The target was the Fur-regulated basic protein FbpA from Bacillaceae.

Target sequence: MNLSPTRLTAGVEERRQHLIHKLWTMGYSEDRVGKQTEDMTLTELEQIHINLKCKFSSQMEVNLED

Starting antibody Fv, numbered sequentially along each chain: VH: QVQLVESGGGVVRPGRSLRLSCAASGFTFSGKNMNWVRQAPGKGLEWVAYIQISGSQKYYRDSVKGRFTISRDDSKNTLYLQMNSLRTEDTAVYYCARTAIFMEPSGTIGMEMDVWGLGTTVTVSS VL: DIVMTQSPLSLSVTPGEPASISCRSSQSVQLSDGSSDLDWYLQKPGHSPQLLIYLASNRASGVPDRFSGSGSGTEYTLKISRVEAEDVGVYYCMQNRHFPLTFGQGTKLEIK

Predicted starting complex, target first:
């Protein structure tokens, strides 16, 4: 049971699209020089998402655990 | 040209309601988080409310919770503040402001208010 | 709530001379990477506020380089190296580390 390169690429693209949508709902669609989230790598999007979650968690709600 | 224009202010008695509007132009409104900030006569700035894109999260200062509702209509490029049960201490100029959310190379997230509207005046008096 | 305290509340400056405005927060607005969730705004007479400095030290687009911000922890400073007539107005610091977002009480800058 081996994943083909096409299936691995599809999984990454699906995760990318999920993160792009998630970042949009948090108010993030581009960096300061205008690079759109659609042009970002999965690694970039994951780092932005982590940092946004940390920012909002510490800023907007006192409870750090759900 | 990026612009925010507020409207809907007026003079009302305590206990009444007003709905403020903020018309956005020159940028993709649906992709931006927004604030309401007010300024009482002769006083400083006071943050009122914040709304995320698509209205997914809303935050309020304690003194307006349960009375004010921030909302948006992205098809009309318009931000709203529904103000119910108005009090004399709500008397102020109300500004809408756009939040800039960017990650710096260091990983730091800013949330500065980079564009402000012209303001609309709300007076609550007997 | 984080209380932001500015000093002085009023400042009168001869044109061409420097100005310095302090902002103190009741708790740290600094992140672990050394950056700070502190912005500076200017409200010119009869106008709405405008952004000057974000993340304590970054100038917003179009802001002259005579404006600079610095500070860490709970203490922050806005400096104007040479005050010009157009710099008149009320300066506010604001923290965005924790909700509710809070402003300092403002510093009125006037020309002598």
């Amino acid at each position: 049971m081996n994943l083909s390169p096409t299936r691995l690429t599809a999984g990454v693209e699906e995760r990318r699209q999920h993160l792009i949508h998630k970042l949009w709902t948090m108010g993030y669609s581009e960096d300061r020089v205008g690079k759109q989230t659609e042009d970002m790598t999965l690694t970039e999007l994951e780092q932005i998402h982590i940092n946004l979650k940390c920012k909002f968690s510490s800023q907007m709600e006192v409870n750090l655990e759900d | 040209q990026v612009q925010l224009v507020e409207s809907g202010g007026g003079v009302v008695r305590p206990g009444r309601s007003l709905r403020l509007s903020c018309a956005a132009s020159g940028f993709t409104f649906s992709g931006k988080n927004m604030n309401w900030v007010r300024q009482a006569p002769g006083k400083g700035l006071e943050w009122v409310a914040y709304i995320q894109i698509s209205g997914s999260q809303k935050y309020y200062r304690d003194s307006v919770k349960g009375r004010f509702t921030i909302s948006r209509d992205d098809s009309k490029n318009t931000l709203y503040l529904q103000m119910n049960s108005l009090r004399t201490e709500d008397t102020a100029v109300y500004y809408c402001a756009r939040t800039a959310i960017f990650m710096e190379p260091s990983g730091t997230i800013g949330m500065e208010m980079d564009v402000w509207g012209l303001g609309t005046t709300v007076t609550v008096s007997s | 709530d984080i209380v932001m305290t500015q000093s002085p509340l009023s400042l009168s400056v001869t044109p061409g001379e420097p100005a310095s405005i302090s902002c103190r927060s009741s708790q740290s607005v600094q992140l672990s990477d050394g950056s700070s969730d502190l912005d500076w705004y200017l409200q010119k007479p009869g106008h709405s506020p405008q952004l000057l400095i974000y993340l304590a030290s970054n100038r917003a687009s179009g802001v002259p380089d005579r404006f600079s911000g610095s500070g860490s922890g709970t203490e922050y400073t806005l400096k104007i190296s040479r005050v010009e007539a157009e710099d008149v107005g009320v300066y506010y610091c604001m923290q965005n580390r924790h909700f509710p977002l809070t402003f300092g009480q403002g510093t009125k800058l006037e020309i002598k």

All structures and changes in binding were computed rather than measured, using a model that assessed predicted interfaces.

## Variant 1: VH Ser54

Substitution of VH serine 54 to aspartate was predicted to leave binding essentially unchanged. Neither residue made a stable contact with the target from this CDR-H2 position, so the added negative charge had no evident partner. The starting sequence remained the working design.

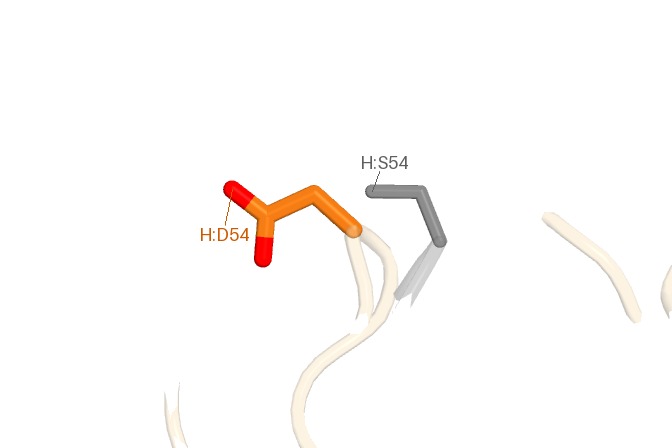
VH serine 54 to aspartate, with the old binder overlaid on the new pose, the old side chain gray and the new one orange; target residues, blue in other close-ups, were too distant to draw. Throughout, dashed lines are the polar contacts of just the one model drawn; the text counts only contacts that most of the models share.

## Variant 2: VH Glu112

Changing VH glutamate 112 to glutamine had little predicted effect on binding and was not retained. The CDR-H3 glutamate formed a salt bridge with target Arg32, which the neutral amide only grazed. VH Phe102 also lost its contact with target Glu30, and VH Ile109 its backbone hydrogen bond to target Lys55. The salt bridge appeared dispensable, perhaps because VH Glu104 paired with the same arginine.

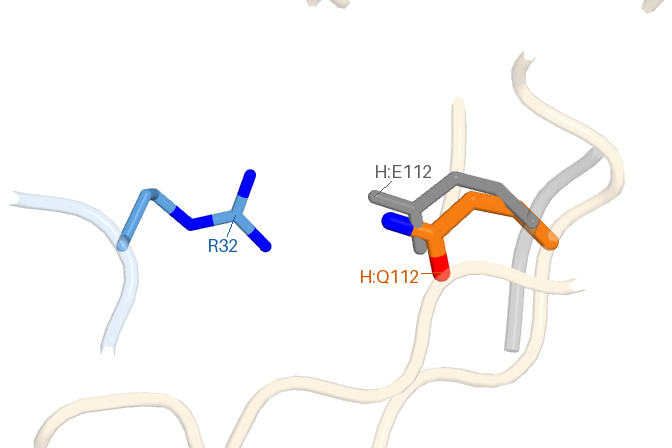
VH glutamate 112 to glutamine, shown with target Arg32.

## Variant 3: VL Asn96

Predicted binding held steady with VL asparagine 96 to isoleucine. The nonpolar side chain in CDR-L3 gave up a hydrogen bond to target Lys55, while the backbone hydrogen bond to target Gln59 persisted. The asparagine amide thus seemed to add little, and the working design stayed as it was.

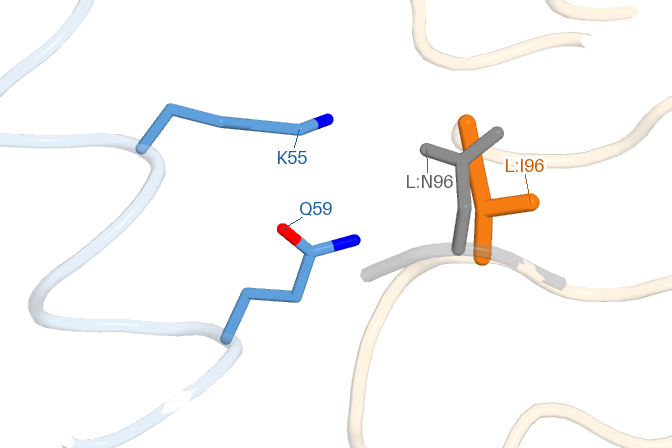
VL asparagine 96 to isoleucine, with target Lys55 and Gln59.

## Variant 4: VH Phe102 and Met111

Together, VH phenylalanine 102 to glutamate and VH methionine 111 to leucine were predicted neither to boost nor to diminish binding appreciably. In CDR-H3, Phe102 had lain against target Glu30, Asp31 and Arg32, whereas the glutamate rested on target Tyr28. Leu111 kept the methionine's contact with target Lys55 but not those with Phe56 and Gln59.

The pose shifted, bringing VH Tyr50 and Tyr59 onto target Phe56. VH Ile53 exchanged target Trp24 for Met26, and VH Met103 left target Gln47 and Asn51. Gains and losses may have balanced, and neither substitution was kept.

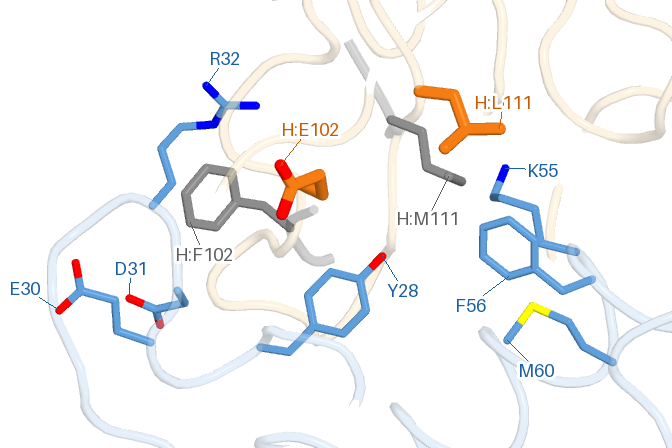
VH phenylalanine 102 to glutamate and methionine 111 to leucine, with target residues including Tyr28, Arg32, Lys55 and Phe56.

## Variant 5: VH Tyr50

VH tyrosine 50 to aspartate was predicted to boost binding and entered the working design. This CDR-H2 position had no consistent target contact as either an aromatic or a small acidic residue. Elsewhere, VH Tyr59 lost its packing against target Met60, and VL Asn96 its hydrogen bond to target Lys55. The contacts did not explain the gain.

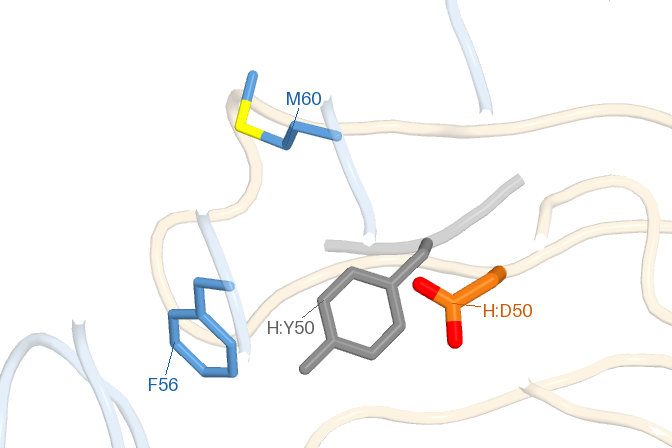
VH tyrosine 50 to aspartate, with target Phe56 and Met60.

## Variant 6: VH Ser54 and Gly110

Combining VH serine 54 to aspartate with VH glycine 110 to serine boosted predicted binding, and both were carried forward. Position 54 still lacked a stable target contact. In CDR-H3, Ser110 formed a hydrogen bond to target Arg32, where glycine had had no lasting partner. VH Tyr59 returned to target Met60 and VL Asn96 gained hydrogen bonding to target Lys55, although VH Ile109 lost its backbone bond to that lysine.

A small hydroxyl side chain suits the hydrogen bond donors of arginine, and Asp54 alone had been neutral in variant 1. Ser110 was therefore a plausible contributor, but it was never tested alone, so the gain could be assigned only to the pair.

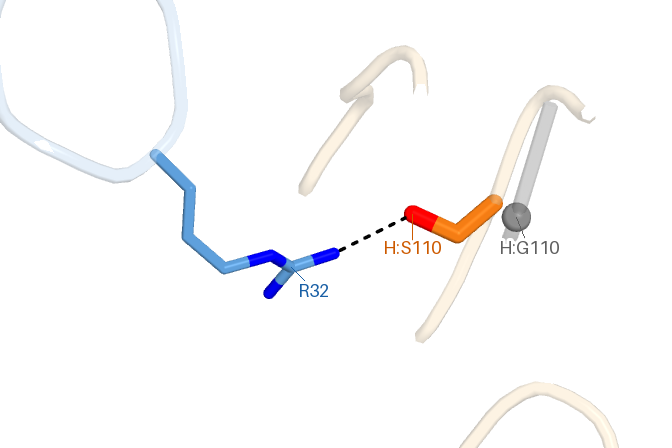
VH glycine 110 to serine, with target Arg32.

## Variant 7: VH Ile109

VH isoleucine 109 to asparagine was predicted to diminish binding sharply and was discarded. The CDR-H3 isoleucine had nestled against Asn51, Leu52 and Lys55 on a target helix. The variant could not be placed reliably on the target, leaving its contacts unknown. A polar amide probably made a poor partner for the leucine and the aliphatic stretch of the lysine.

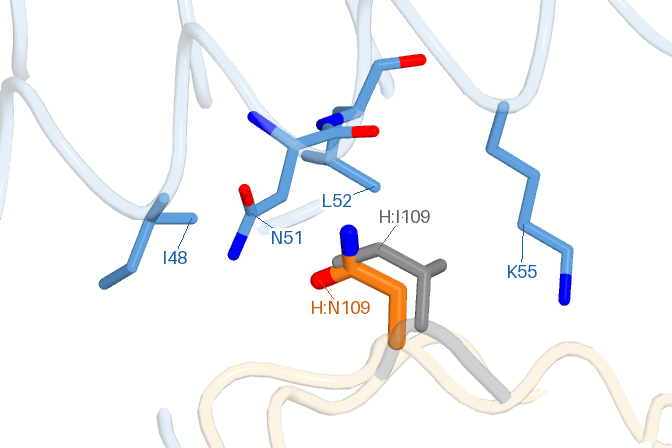
VH isoleucine 109 to asparagine, with target Ile48, Asn51, Leu52 and Lys55.

## Variant 8: VH Ile109

With VH isoleucine 109 to phenylalanine, predicted binding was greatly diminished. The modelled arrangement was again too uncertain to assign contacts. Hydrophobicity alone seemed insufficient: a large, flat ring may not have fitted the helical surface occupied by the compact, branched isoleucine. The working design kept Ile109.

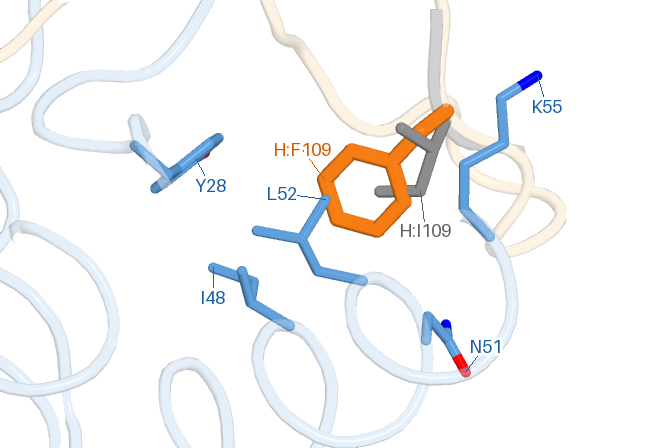
VH isoleucine 109 to phenylalanine, with target Tyr28, Ile48, Asn51, Leu52 and Lys55.

## Variant 9: VH Gly31

Changing VH glycine 31 to histidine was predicted to boost binding, and this variant became the working design. The CDR-H1 glycine had only brushed target Trp24 and Gly27, whereas histidine packed against target Trp24 and Ser29. Its ring probably covered surface that glycine could not reach, outweighing a lost contact between VH Ile53 and target Met26.

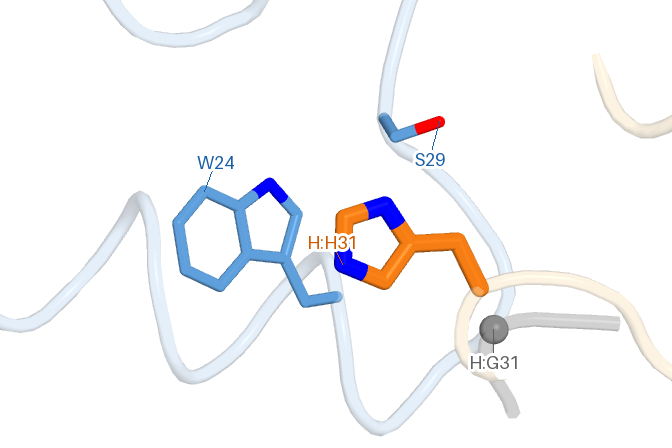
VH glycine 31 to histidine, with target Trp24 and Ser29.

## Variant 10: VL Leu101

VL leucine 101 to tyrosine made no appreciable difference to predicted binding and was not adopted. The CDR-L3 leucine had no persistent target contact, while the longer, polar tyrosine formed a hydrogen bond to target Gln59. At target Lys55, VH Ile109 regained its backbone hydrogen bond and VL Asn96 lost a hydrogen bond. The new bond to Gln59 may merely have repaid the cost of displacing water.

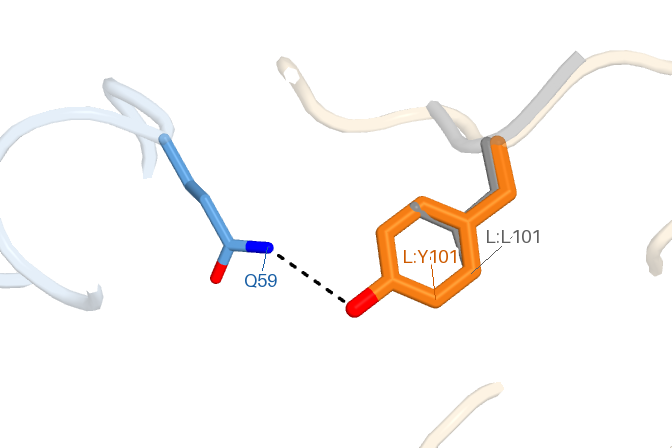
VL leucine 101 to tyrosine, with target Gln59.

## Variant 11: VH Phe102 and Ile109

Pairing VH phenylalanine 102 to tyrosine with VH isoleucine 109 to tryptophan was predicted to diminish binding severely, and both were dropped. The original residues had engaged the target's Glu30–Arg32 loop and the helix around Leu52, respectively; the variant gave no dependable pose. Excess bulk at position 109 would be consistent with variant 8, although the tyrosine's effect could not be separated.

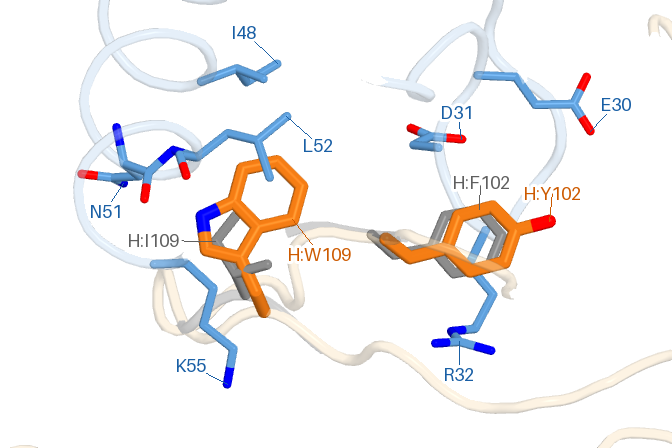
VH phenylalanine 102 to tyrosine and isoleucine 109 to tryptophan, with target residues including Glu30, Asp31, Arg32, Leu52 and Lys55.

## Variant 12: VH Phe102 and Ile109

VH phenylalanine 102 to alanine together with VH isoleucine 109 to leucine strongly diminished predicted binding, leaving the working design unchanged. No trustworthy pose emerged from which to read contacts. Alanine removed the ring that had covered the target loop, and leucine moved the branch point of the side chain facing the helix. Either change, or both, could have been responsible.

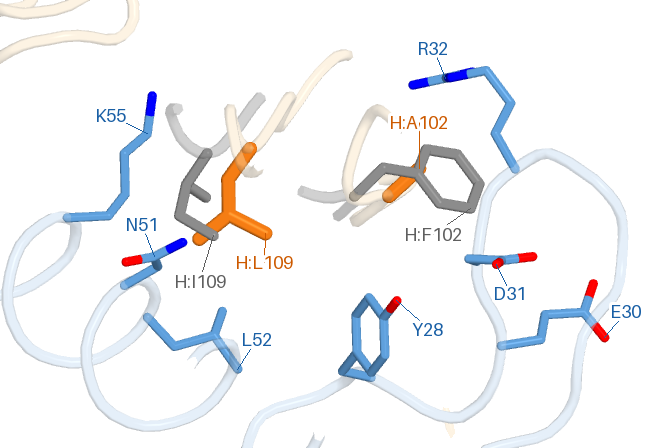
VH phenylalanine 102 to alanine and isoleucine 109 to leucine, with target residues including Tyr28, Arg32, Asn51, Leu52 and Lys55.

## Variant 13: VH Met103

Substitution of VH methionine 103 to threonine was predicted to diminish binding greatly and was rejected. The CDR-H3 methionine had stretched across helical target residues Gln47, Ile48 and Asn51. Threonine kept only Ile48 among these, while packing against and hydrogen bonding to target Tyr28. VH Ile53 regained target Met26, and VH His31 lost target Ser29. The short polar side chain apparently could not replace methionine's flexible, nonpolar reach, though variant 4 had tolerated similar losses in a shifted pose.

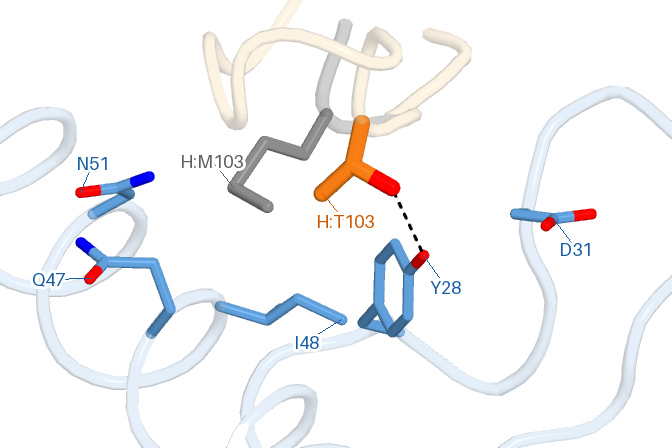
VH methionine 103 to threonine, with target Tyr28, Asp31, Gln47, Ile48 and Asn51.

## Variant 14: VH Ile53

VH isoleucine 53 to alanine boosted predicted binding and joined the working design. The CDR-H2 isoleucine had touched target Thr25 and Gly27, and alanine retained only Thr25. However, VH Asn33 and Gln52 gained hydrogen bonds to the target backbone at Met26 and Thr25, respectively, and Gln52 also packed against Met26. VH Ile101 lost contact with target Phe56. The smaller side chain probably let neighbouring polar residues approach the end of the target helix.

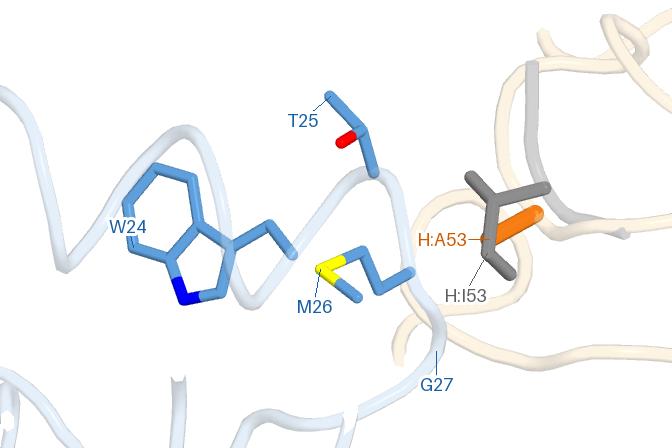
VH isoleucine 53 to alanine, with target Trp24, Thr25, Met26 and Gly27.

## Variant 15: VH Glu104

After substitution of VH glutamate 104 to methionine, predicted binding was about the same. The CDR-H3 glutamate's salt bridge with target Arg32 gave way to a glancing contact. As in variant 2, the arginine's other partners may have sufficed. The working design retained glutamate.

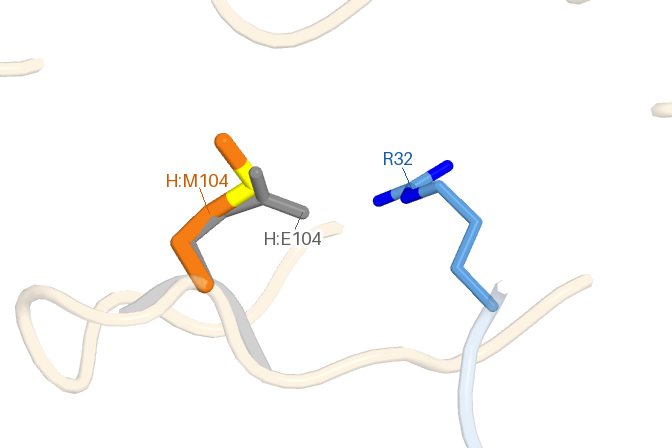
VH glutamate 104 to methionine, with target Arg32.

## The final design and what the predictions favored

The best design was variant 14, which was predicted to bind far more strongly than the starting Fv. Its substitutions all lay in VH: glycine 31 to histidine, tyrosine 50 to aspartate, isoleucine 53 to alanine, serine 54 to aspartate and glycine 110 to serine.

Final sequence: VH: QVQLVESGGGVVRPGRSLRLSCAASGFTFSHKNMNWVRQAPGKGLEWVADIQADGSQKYYRDSVKGRFTISRDDSKNTLYLQMNSLRTEDTAVYYCARTAIFMEPSGTISMEMDVWGLGTTVTVSS VL: DIVMTQSPLSLSVTPGEPASISCRSSQSVQLSDGSSDLDWYLQKPGHSPQLLIYLASNRASGVPDRFSGSGSGTEYTLKISRVEAEDVGVYYCMQNRHFPLTFGQGTKLEIK

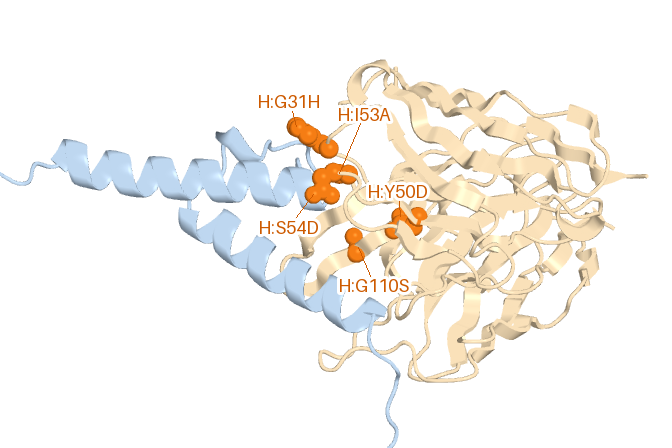
The whole final complex, with the target pale blue, the binder pale orange and side chains differing from the start as orange spheres.

The predictions favored closely fitting nonpolar CDR-H3 side chains against the target's helical surface from Gln47 to Lys55: a compact, branched isoleucine at VH 109 and a long, flexible methionine at VH 103. Target Arg32 was surrounded by VH Phe102, Glu104, Ser110 and Glu112 and by VL Tyr54. A small polar residue at VH 110 suited this site, and either glutamate could be replaced singly, although removing both was not tested. VL Asp37 supplied a countercharge to target Lys55, and CDR-L3 hydrogen bonded around target Ser58 and Gln59, where an added bond brought no predicted benefit.

Near target Trp24 to Ser29, the predictions favored a histidine ring at VH 31 and a small residue at VH 53, with VH Asn33, Gln52 and Asp54 bonding to the target backbone in the final complex. Aspartate was preferred to tyrosine at VH 50, for reasons that remained unclear. The substitutions to avoid, according to the predictions, were a polar or bulky aromatic residue at VH 109 and a short polar residue at VH 103.